Designing an antibody Fv against a death-on-curing family toxin

The target is a type II toxin-antitoxin system toxin of the death-on-curing family, from the Bacteroidota/Chlorobiota group. All structures and outcomes here are model predictions, not experimental measurements.

Target sequence: MSRRRREPTWLTVTQAMVLHAETLGLFGGKSGLRDKGLLESAIARPQQIFGYEEDVSLFDLAAGYCYGLCRNHPFVDGNKRTGVLLIRAFLFMNGFSFVPVEAETVTMIEMVASDEITEASLSEWIEQSSKKRGSKKR

Starting Fv: VH: QVQLQQPGAEVVKPGASVRLSCKASGYTITYLPNNWVKQRPGQGLEWIGNIAPRDGHTNHNEKFKSKATLTADTSSSTAYMQLSSLTSDDSAVYYCARIDPKYLGLSYWGQGTTLTVSS VL: DVQMTQSPASLSVSVGETVTITCRASENNDQNSAWYQQKQGKSPQLLVYATDNLVAGVPSRFSGSGSGTQYSLKINSLQSEDFGSYYCQHKPGAQRTFGSGTKLEIK

Structure prediction before any mutation:
């Protein structure tokens, strides 16, 4: 007996660029895209994970966006903050509120960027920092 | 309340190996790394490396990469550091330390294990 | 790797004085500096994280500052409990490098 998986609503490259511009407006930094291919790769990766792996959670996919931004570094500035915004936006579109403690977010993102925590570990922290907004009933 | 429990002292002979332990209580965050720090008598602090207990991911100060082997056992909430080929230069206090996710710094420290390498 | 210069190595001062301890790194630390206090025979204690944030419960007479390669810890109006050793720590990426330490002694 096979299980059916609901495909999540995905982020687009355009949405990532909008979120990047917004974080620069709030927190400063130089604008600019260093490498569009690296951005496209980071944004495509969660869809690839979903298609390849059977037991992936929404939090694994959200971690994929953020991990991709922090490691690929496609923008001149604001890659870490954009990565956080991608988590929030992705989970919101898929029924979850991402409500982390701000200081914990800084620690986790710095440690992702420094290769001190793994993508799987980032996913666990995202899950623990998220609340379901509502559930479907049948 | 977080506590990191370390044995108070270890005495070993030169050329031997020793495994130092650090048992956490009140701390359940397995994806943040356990850090190890050396302090020789009357000297400063020296970072050795760390290990994330959840998946065994490690980082080392290059100076200690061949000296220290880091492992962890999440079922017992214990991190381990094995020091090999001991010499008198390895005589020191060895601390373990953990991160509060609200800080990037080392928030929780064990009381340290005093290692004496003596003939 | 990262080279660290912490100064002074020791200070002899009186209660009520103000002191500044300085760390200079060979590499930019991207605001990831921390400061630790270690009293004799005790484990280190984190005082300041991310350059200028005080850990909860640390007295406001302590302050951290700096950017790039140079960072400082300032202690206003020293108290008797402030004597001991102080260490900066820089964290460029995964590595953590402690300064050589500053021993703060009563005059």
């Amino acid at each position: 007996m096979s299980r059916r998986r609901r495909e999540p609503t995905w982020l687009t490259v355009t949405q990532a660029m909008v979120l990047h511009a917004e974080t620069l407006g709030l927190f400063g930094g130089k604008s600019g895209l260093r490498d569009k291919g690296l951005l496209e790769s980071a944004i495509a990766r969660p869809q690839q994970i979903f298609g390849y792996e059977e037991d992936v959670s929404l939090f694994d996919l959200a971690a994929g966006y953020c991990y991709g931004l922090c490691r690929n570094h496609p923008f001149v500035d604001g890659n870490k903050r954009t990565g956080v915004l991608l988590i929030r936006a992705f989970l919101f579109m898929n029924g979850f509120s991402f409500v982390p403690v701000e200081a914990e977010t800084v620690t986790m993102i710095e440690m992702v960027a420094s290769d001190e925590i793994t993508e799987a570990s980032l996913s666990e922290w995202i899950e623990q920092s998220s609340k379901k907004r509502g559930s479907k009933k049948r | 309340q977080v506590q990191l429990q370390q044995p108070g002292a270890e005495v070993v002979k030169p050329g031997a190996s020793v495994r130092l332990s650090c048992k956490a209580s009140g701390y359940t965050i397995t994806y943040l790394p356990n850090n190890w720090v050396k302090q020789r008598p009357g000297q400063g602090l020296e970072w050795i490396g760390n290990i994330a207990p959840r998946d065994g991911h490690t980082n080392h100060n290059e100076k200690f990469k061949s000296k220290a082997t880091l492992t962890a056992d999440t079922s017992s909430s214990t991190a381990y550091m094995q020091l090999s080929s001991l010499t008198s230069d390895d005589s020191a206090v060895y601390y373990c330390a953990r991160i509060d996710p609200k800080y990037l710094g080392l928030s929780y420290w064990g009381q340290g294990t005093t290692l004496t390498v003596s003939s | 790797d990262v080279q660290m210069t912490q100064s002074p190595a020791s200070l002899s001062v009186s209660v009520g004085e103000t002191v500044t301890i300085t760390c200079r790194a060979s590499e930019n630390n991207d605001q990831n500096s921390a400061w630790y206090q270690q009293k004799q025979g005790k484990s280190p204690q984190l005082l300041v994280y991310a350059t200028d944030n005080l850990v909860a419960g640390v007295p406001s007479r302590f302050s951290g500052s700096g950017s790039g390669t140079q960072y400082s810890l300032k202690i206003n109006s020293l108290q008797s409990e402030d004597f001991g050793s102080y260490y900066c720590q820089h964290k460029p990426g995964a590595q953590r490098t402690f300064g050589s330490g500053t021993k703060l002694e009563i005059k």

Binder residues are marked HC (heavy chain) or LC (light chain) and numbered sequentially along each chain. Unmarked residues belong to the target.

The starting Fv sits across two target helices and their connecting loop. In CDR-H1, HC Y31 lies against M108, S121, E124 and W125, while HC L32/P33 cover M111. In CDR-H3, HC I99/L104 also meet M111, and HC P101 touches E104 and hydrogen-bonds to T107 through its backbone. In CDR-H2, HC R54 forms a salt bridge with E124, and HC N50, HC D55 and HC H57 hydrogen-bond to the loop at E116, T118 and D115, respectively. From CDR-L3, LC K91 pairs with E116 and LC A94 rests against it. Each design is built on, and compared with, the best so far, called the parent sequence.

1. This design carries HC L32M/P33S/N50S and LC N32D, and is predicted to bind far less well than the parent sequence. HC M32 retains M111 and reaches M108, but HC S33 only grazes M111, and HC S50 loses the hydrogen bond to E116. LC D32 makes no lasting contact. Small polar serines may leave this surface poorly covered.

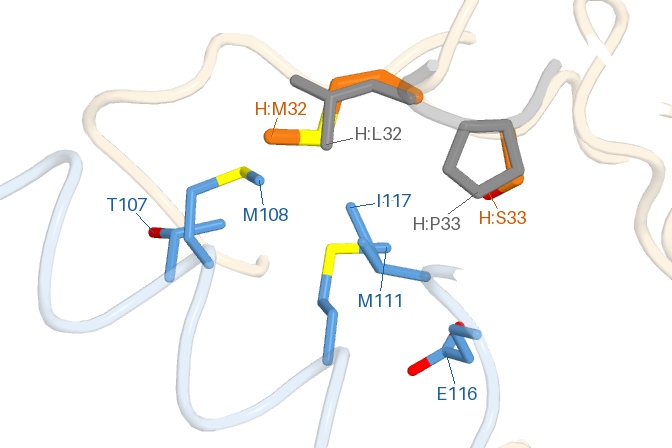
HC L32M/P33S near M108, M111 and E116, with old side chains gray, new ones orange and target residues blue. Dashes in these pictures mark polar contacts in a single prediction; the text counts only contacts that most of the models share.

2. Introducing HC P33R/L104T and LC K91H greatly impairs predicted binding. HC R33 trades M111 for a salt bridge with D115, HC T104 leaves T107 and M111, and LC H91 loses the salt bridge to E116. The Fv shifts, breaking the loop hydrogen bonds of HC N50/H57. The new charge pair apparently cannot repay these losses.

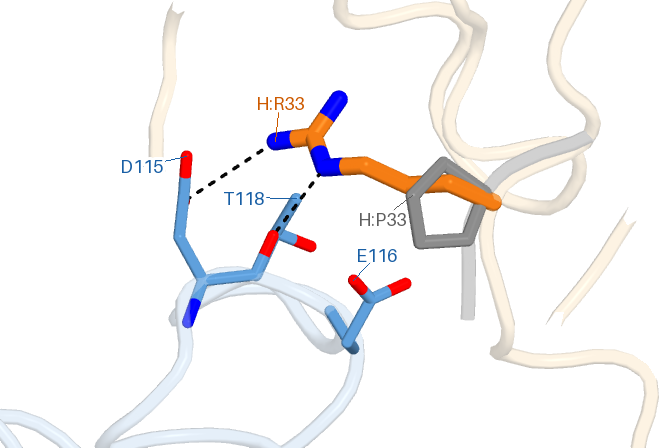
HC P33R near D115, E116 and T118, with the old binder overlaid on the new pose.

3. Given HC Y31F/L32Q/Y103M, the model expects weaker binding. HC F31 keeps only M108 of the tyrosine's partners, polar HC Q32 scarcely reaches M111, and HC M103 gives up a faint touch on T107. Thinner hydrophobic contact around CDR-H1 is a plausible cause.

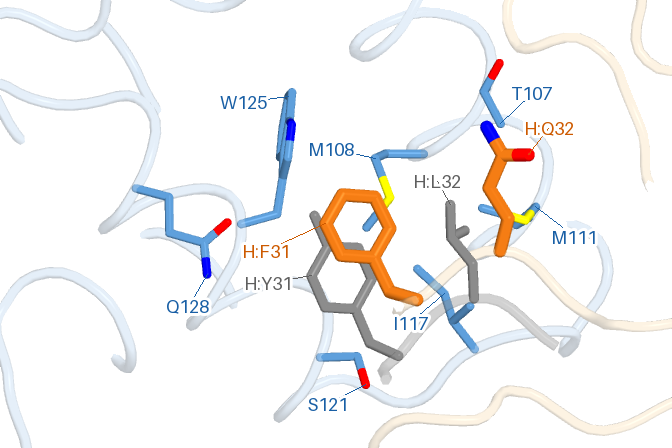
HC Y31F/L32Q near M108, M111, S121 and W125.

4. With HC Y31F/P101L/L104G, the design outperforms the parent sequence in predicted binding. This time HC F31 keeps all the tyrosine's partners, so those contacts do not require the hydroxyl. HC L101 retains E104 and the backbone hydrogen bond while adding side-chain contact with T107 and M108. That may offset HC G104 leaving M111 and HC N50 losing its hydrogen bond. All three mutations are carried forward.

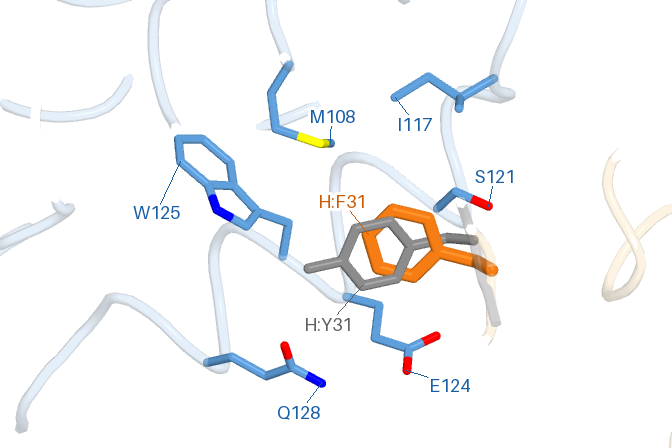
HC Y31F near M108, S121, E124 and W125.

5. Introducing HC L32Y/P33V/I99F and LC A94R sharply impairs predicted binding. The model cannot place the Fv reliably, so the new contacts are unknown. In the parent sequence, HC L32/I99 meet M111, HC P33 meets I117 and LC A94 meets E116. Two aromatic rings might crowd M111.

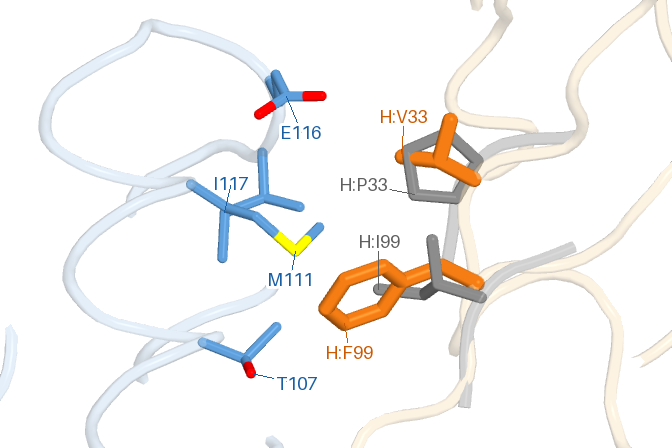
HC I99F/P33V near M111, E116 and I117, overlaid on the earlier design's pose.

6. Given HC R54F/H57R/L101N and LC K91Y, the model expects much weaker binding. Again no dependable pose emerges. The mutations remove the salt-bridge partners of E124 and E116, the histidine bonded to D115 and the leucine against M108, so the cost cannot be assigned to any one.

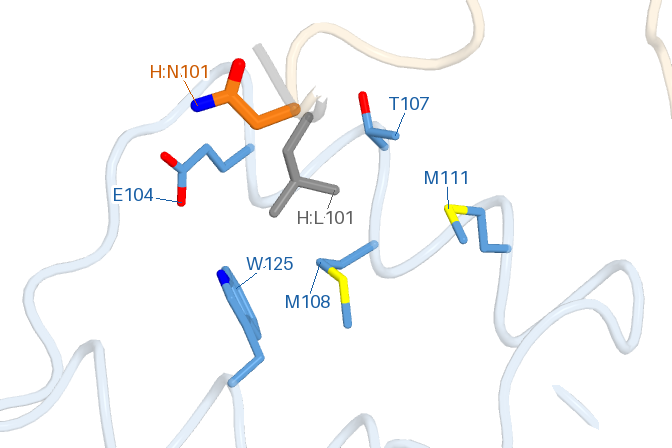
HC L101N near E104, T107 and M108, overlaid on the earlier design's pose.

7. The design carrying HC R54H/D55H/L101N falls far below the parent sequence in predicted binding. HC H54 offers E124 a hydrogen bond in place of a salt bridge, and HC H55 touches T118 and A120 without bonding to either. HC N101 keeps the backbone hydrogen bond but loses side-chain contact with T107 and M108, probably because a short amide suits that greasy surface poorly.

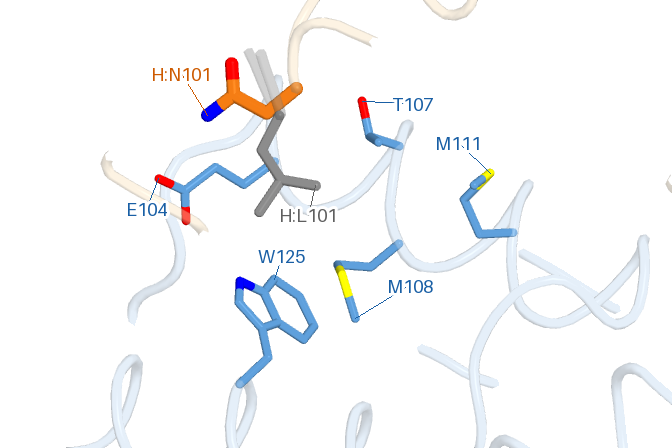
HC L101N near E104, T107, M108 and W125.

8. Introducing HC N50K/D55G/L101F severely impairs predicted binding. The Fv adopts a different pose, with HC K50 paired to E22 and HC F101 against a patch including L11, V18, L19 and M93. HC G55, lacking a side chain, loses T118. These new contacts belong to another site and say little about fit at the original one.

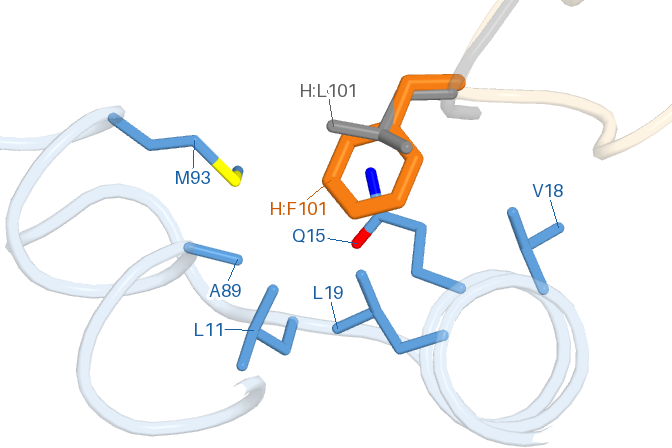
HC L101F near L11, V18, L19 and M93, with the old binder overlaid on the new pose.

9. Given HC F31L/D55W/I99V, the model expects greatly diminished binding. The pose shifts: HC W55 takes over the M108/W125 patch, HC L31 moves toward E104 and T107, and HC V99 leaves M111. HC R54 switches from E124 to E104, and HC H57 releases D115. The tryptophan makes broad contact, but seemingly at the expense of the surrounding network.

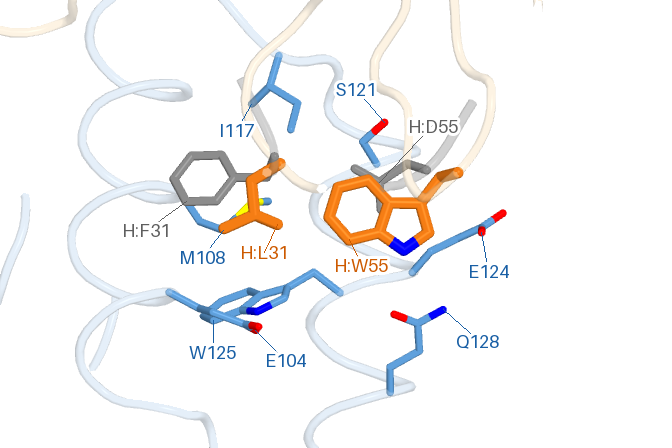
HC F31L/D55W near E104, M108, E124 and W125, with the old binder overlaid on the new pose.

10. With HC F31L/P33E/I99Y, the design is predicted to bind far worse than the parent sequence. No trustworthy placement is found. Possible causes include removing the ring beside W125, adding bulk at M111, and putting a negative charge where HC P33 touches I117, near the acidic D115 and E116.

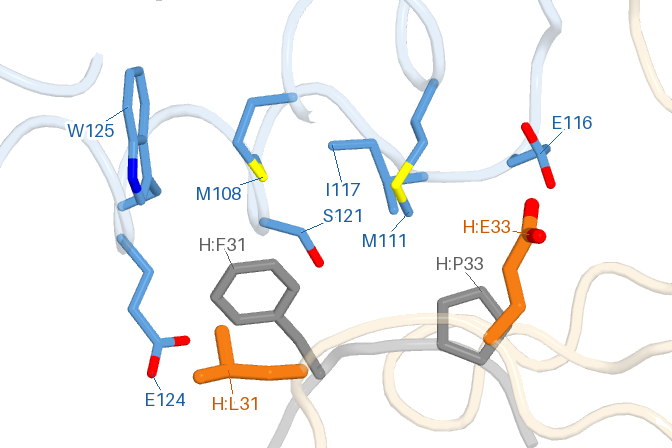
HC F31L/P33E near M108, E116, I117 and W125, overlaid on the earlier design's pose.

11. Introducing HC L32R/N50L and LC K91L leaves predicted binding about the same. HC R32 leaves M111 and LC L91 loses the salt bridge to E116. However, HC L50 now lies against E116, LC R96 takes over the salt bridge, and HC T30 hydrogen-bonds to E124. This suggests that E116 can accept a positive partner from more than one position. The parent sequence stays.

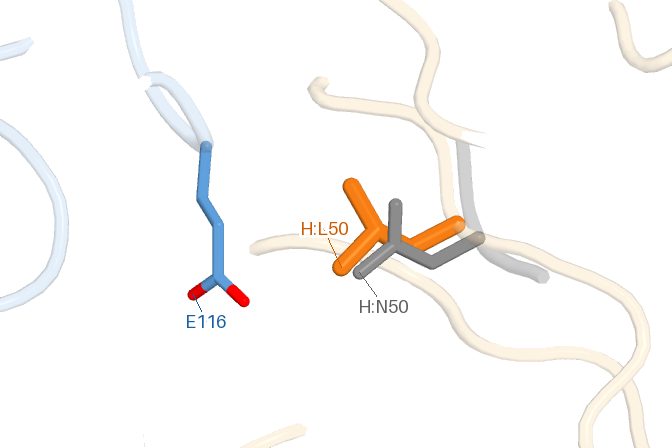
HC N50L beside E116.

12. Given HC N34I/L101F/K102N and LC A94S, the model expects essentially unaltered binding. Here HC F101 stays at the original site, keeping the leucine's contacts and reaching W125, so the ring alone does not explain the move in design 8. HC N102 meets A103, LC S94 only brushes E116, and HC position 34 remains out of contact. The added contacts bring no clear gain, and the parent sequence stays.

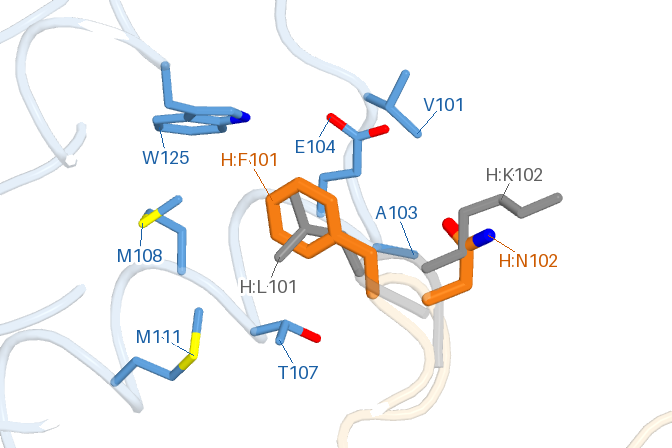
HC L101F/K102N near A103, E104, M108 and W125.

13. The design carrying HC L32G/R54E/Y103W and LC A94V falls well short of the parent sequence in predicted binding. HC E54 hydrogen-bonds to S121, but the E124 salt bridge is gone, as is the bond from HC D55 to T118. HC G32 largely loses M111, while HC W103 and LC V94 change little. Reversing the charge near E124 is a likely contributor.

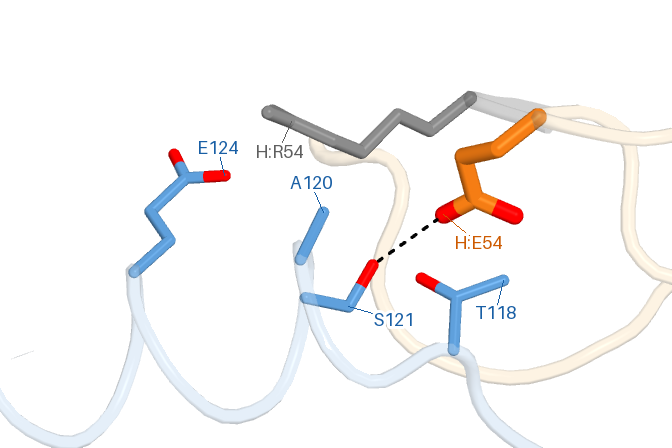
HC R54E near T118, S121 and E124.

14. Introducing HC P53L/T58K and LC D52S/A94S improves predicted binding. Only LC S94 touches the target, resting on E116 as the alanine does. Elsewhere, HC F31 gains I117 and HC D55 lies less closely against T118. The contacts do not readily explain the improvement, which might come from subtle changes in loop shape or charge. All four mutations are carried forward.

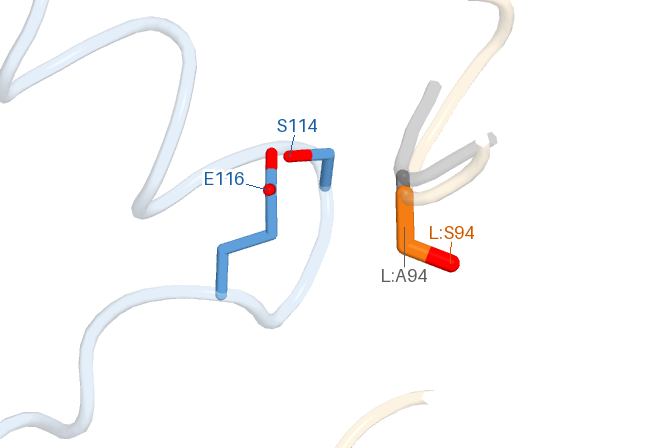
LC A94S near S114 and E116.

15. Given HC F31Y/R54S/L101R/Y103W, the model expects diminished binding. HC Y31 loses I117 and W125, and HC S54 gives up A120 and the E124 salt bridge. HC R101 pairs with E104 and reaches W125 but loses side-chain contact with T107, while HC W103 remains peripheral. The new salt bridge apparently does not compensate.

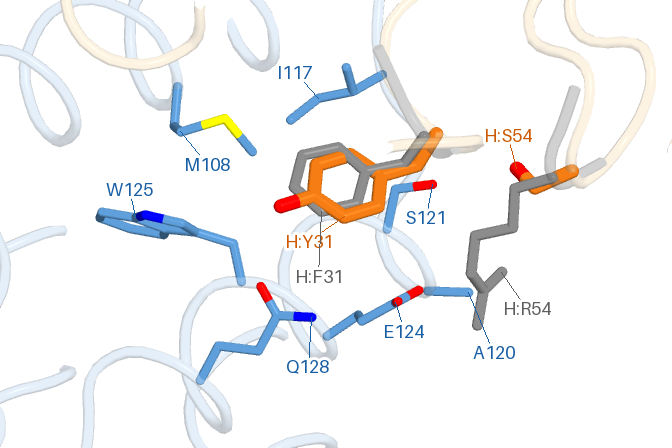
HC F31Y/R54S near I117, A120, E124 and W125.

16. With HC F31M/L101H and LC S94L, the design underperforms the parent sequence in predicted binding. HC M31 loses I117 and S121. HC H101 keeps E104 and the backbone hydrogen bond but no longer covers T107 and M108, while LC L94 still meets E116. Reduced hydrophobic coverage of the helices may account for the decline.

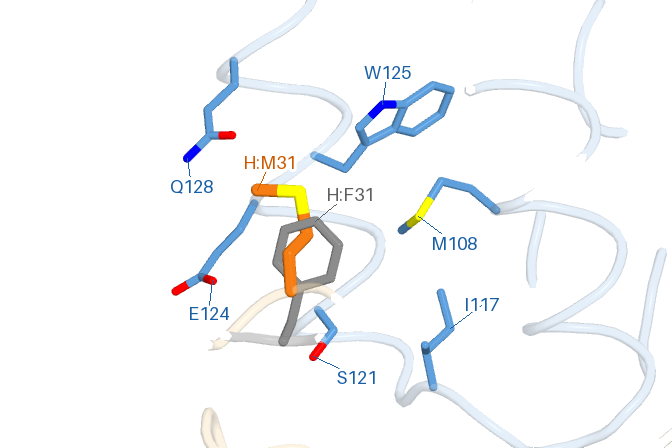
HC F31M near M108, I117, S121 and W125.

The best overall is design 14, which carries HC Y31F/P53L/T58K/P101L/L104G and LC D52S/A94S. It is predicted to bind better than the starting Fv, with a confidently modelled interface.

Final Fv: VH: QVQLQQPGAEVVKPGASVRLSCKASGYTITFLPNNWVKQRPGQGLEWIGNIALRDGHKNHNEKFKSKATLTADTSSSTAYMQLSSLTSDDSAVYYCARIDLKYGGLSYWGQGTTLTVSS VL: DVQMTQSPASLSVSVGETVTITCRASENNDQNSAWYQQKQGKSPQLLVYATSNLVAGVPSRFSGSGSGTQYSLKINSLQSEDFGSYYCQHKPGSQRTFGSGTKLEIK

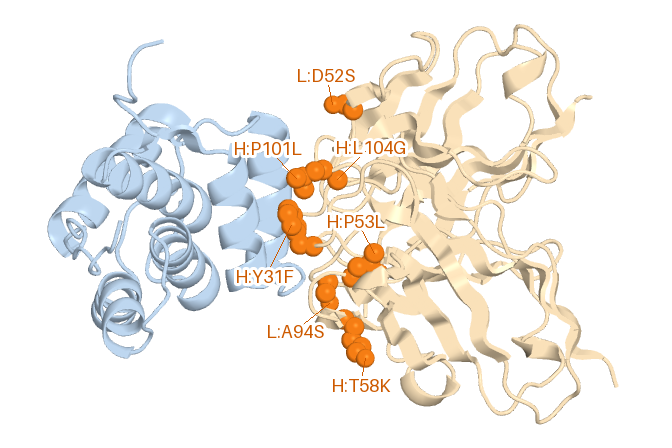
The whole final complex, with the target pale blue, the binder pale orange and side chains that differ from the start as orange spheres.

What does this target want from a binder? Since mutations always come in groups, these preferences are inferences. The predictions favor a hydrophobic center: an aromatic ring at HC 31, phenylalanine in the best design, against M108, I117 and W125; leucine or phenylalanine at HC 101, over T107 and M108; and HC P33/I99 beside M111. Around that center, they favor HC R54 pairing with E124, HC D55 hydrogen-bonding to T118 and S121, HC H57/N59 bonding to the D115 backbone, and a positive partner for E116, supplied by LC K91 or LC R96. A small residue suffices at LC 94.

The predictions argue against polar replacements at HC 101, aromatic bulk at HC 99 and charge reversal at HC 54. Every design that replaces HC P33, HC R54, HC D55 or HC I99 is predicted to bind worse, and new contacts gained by moving the Fv from its original pose never make up the difference.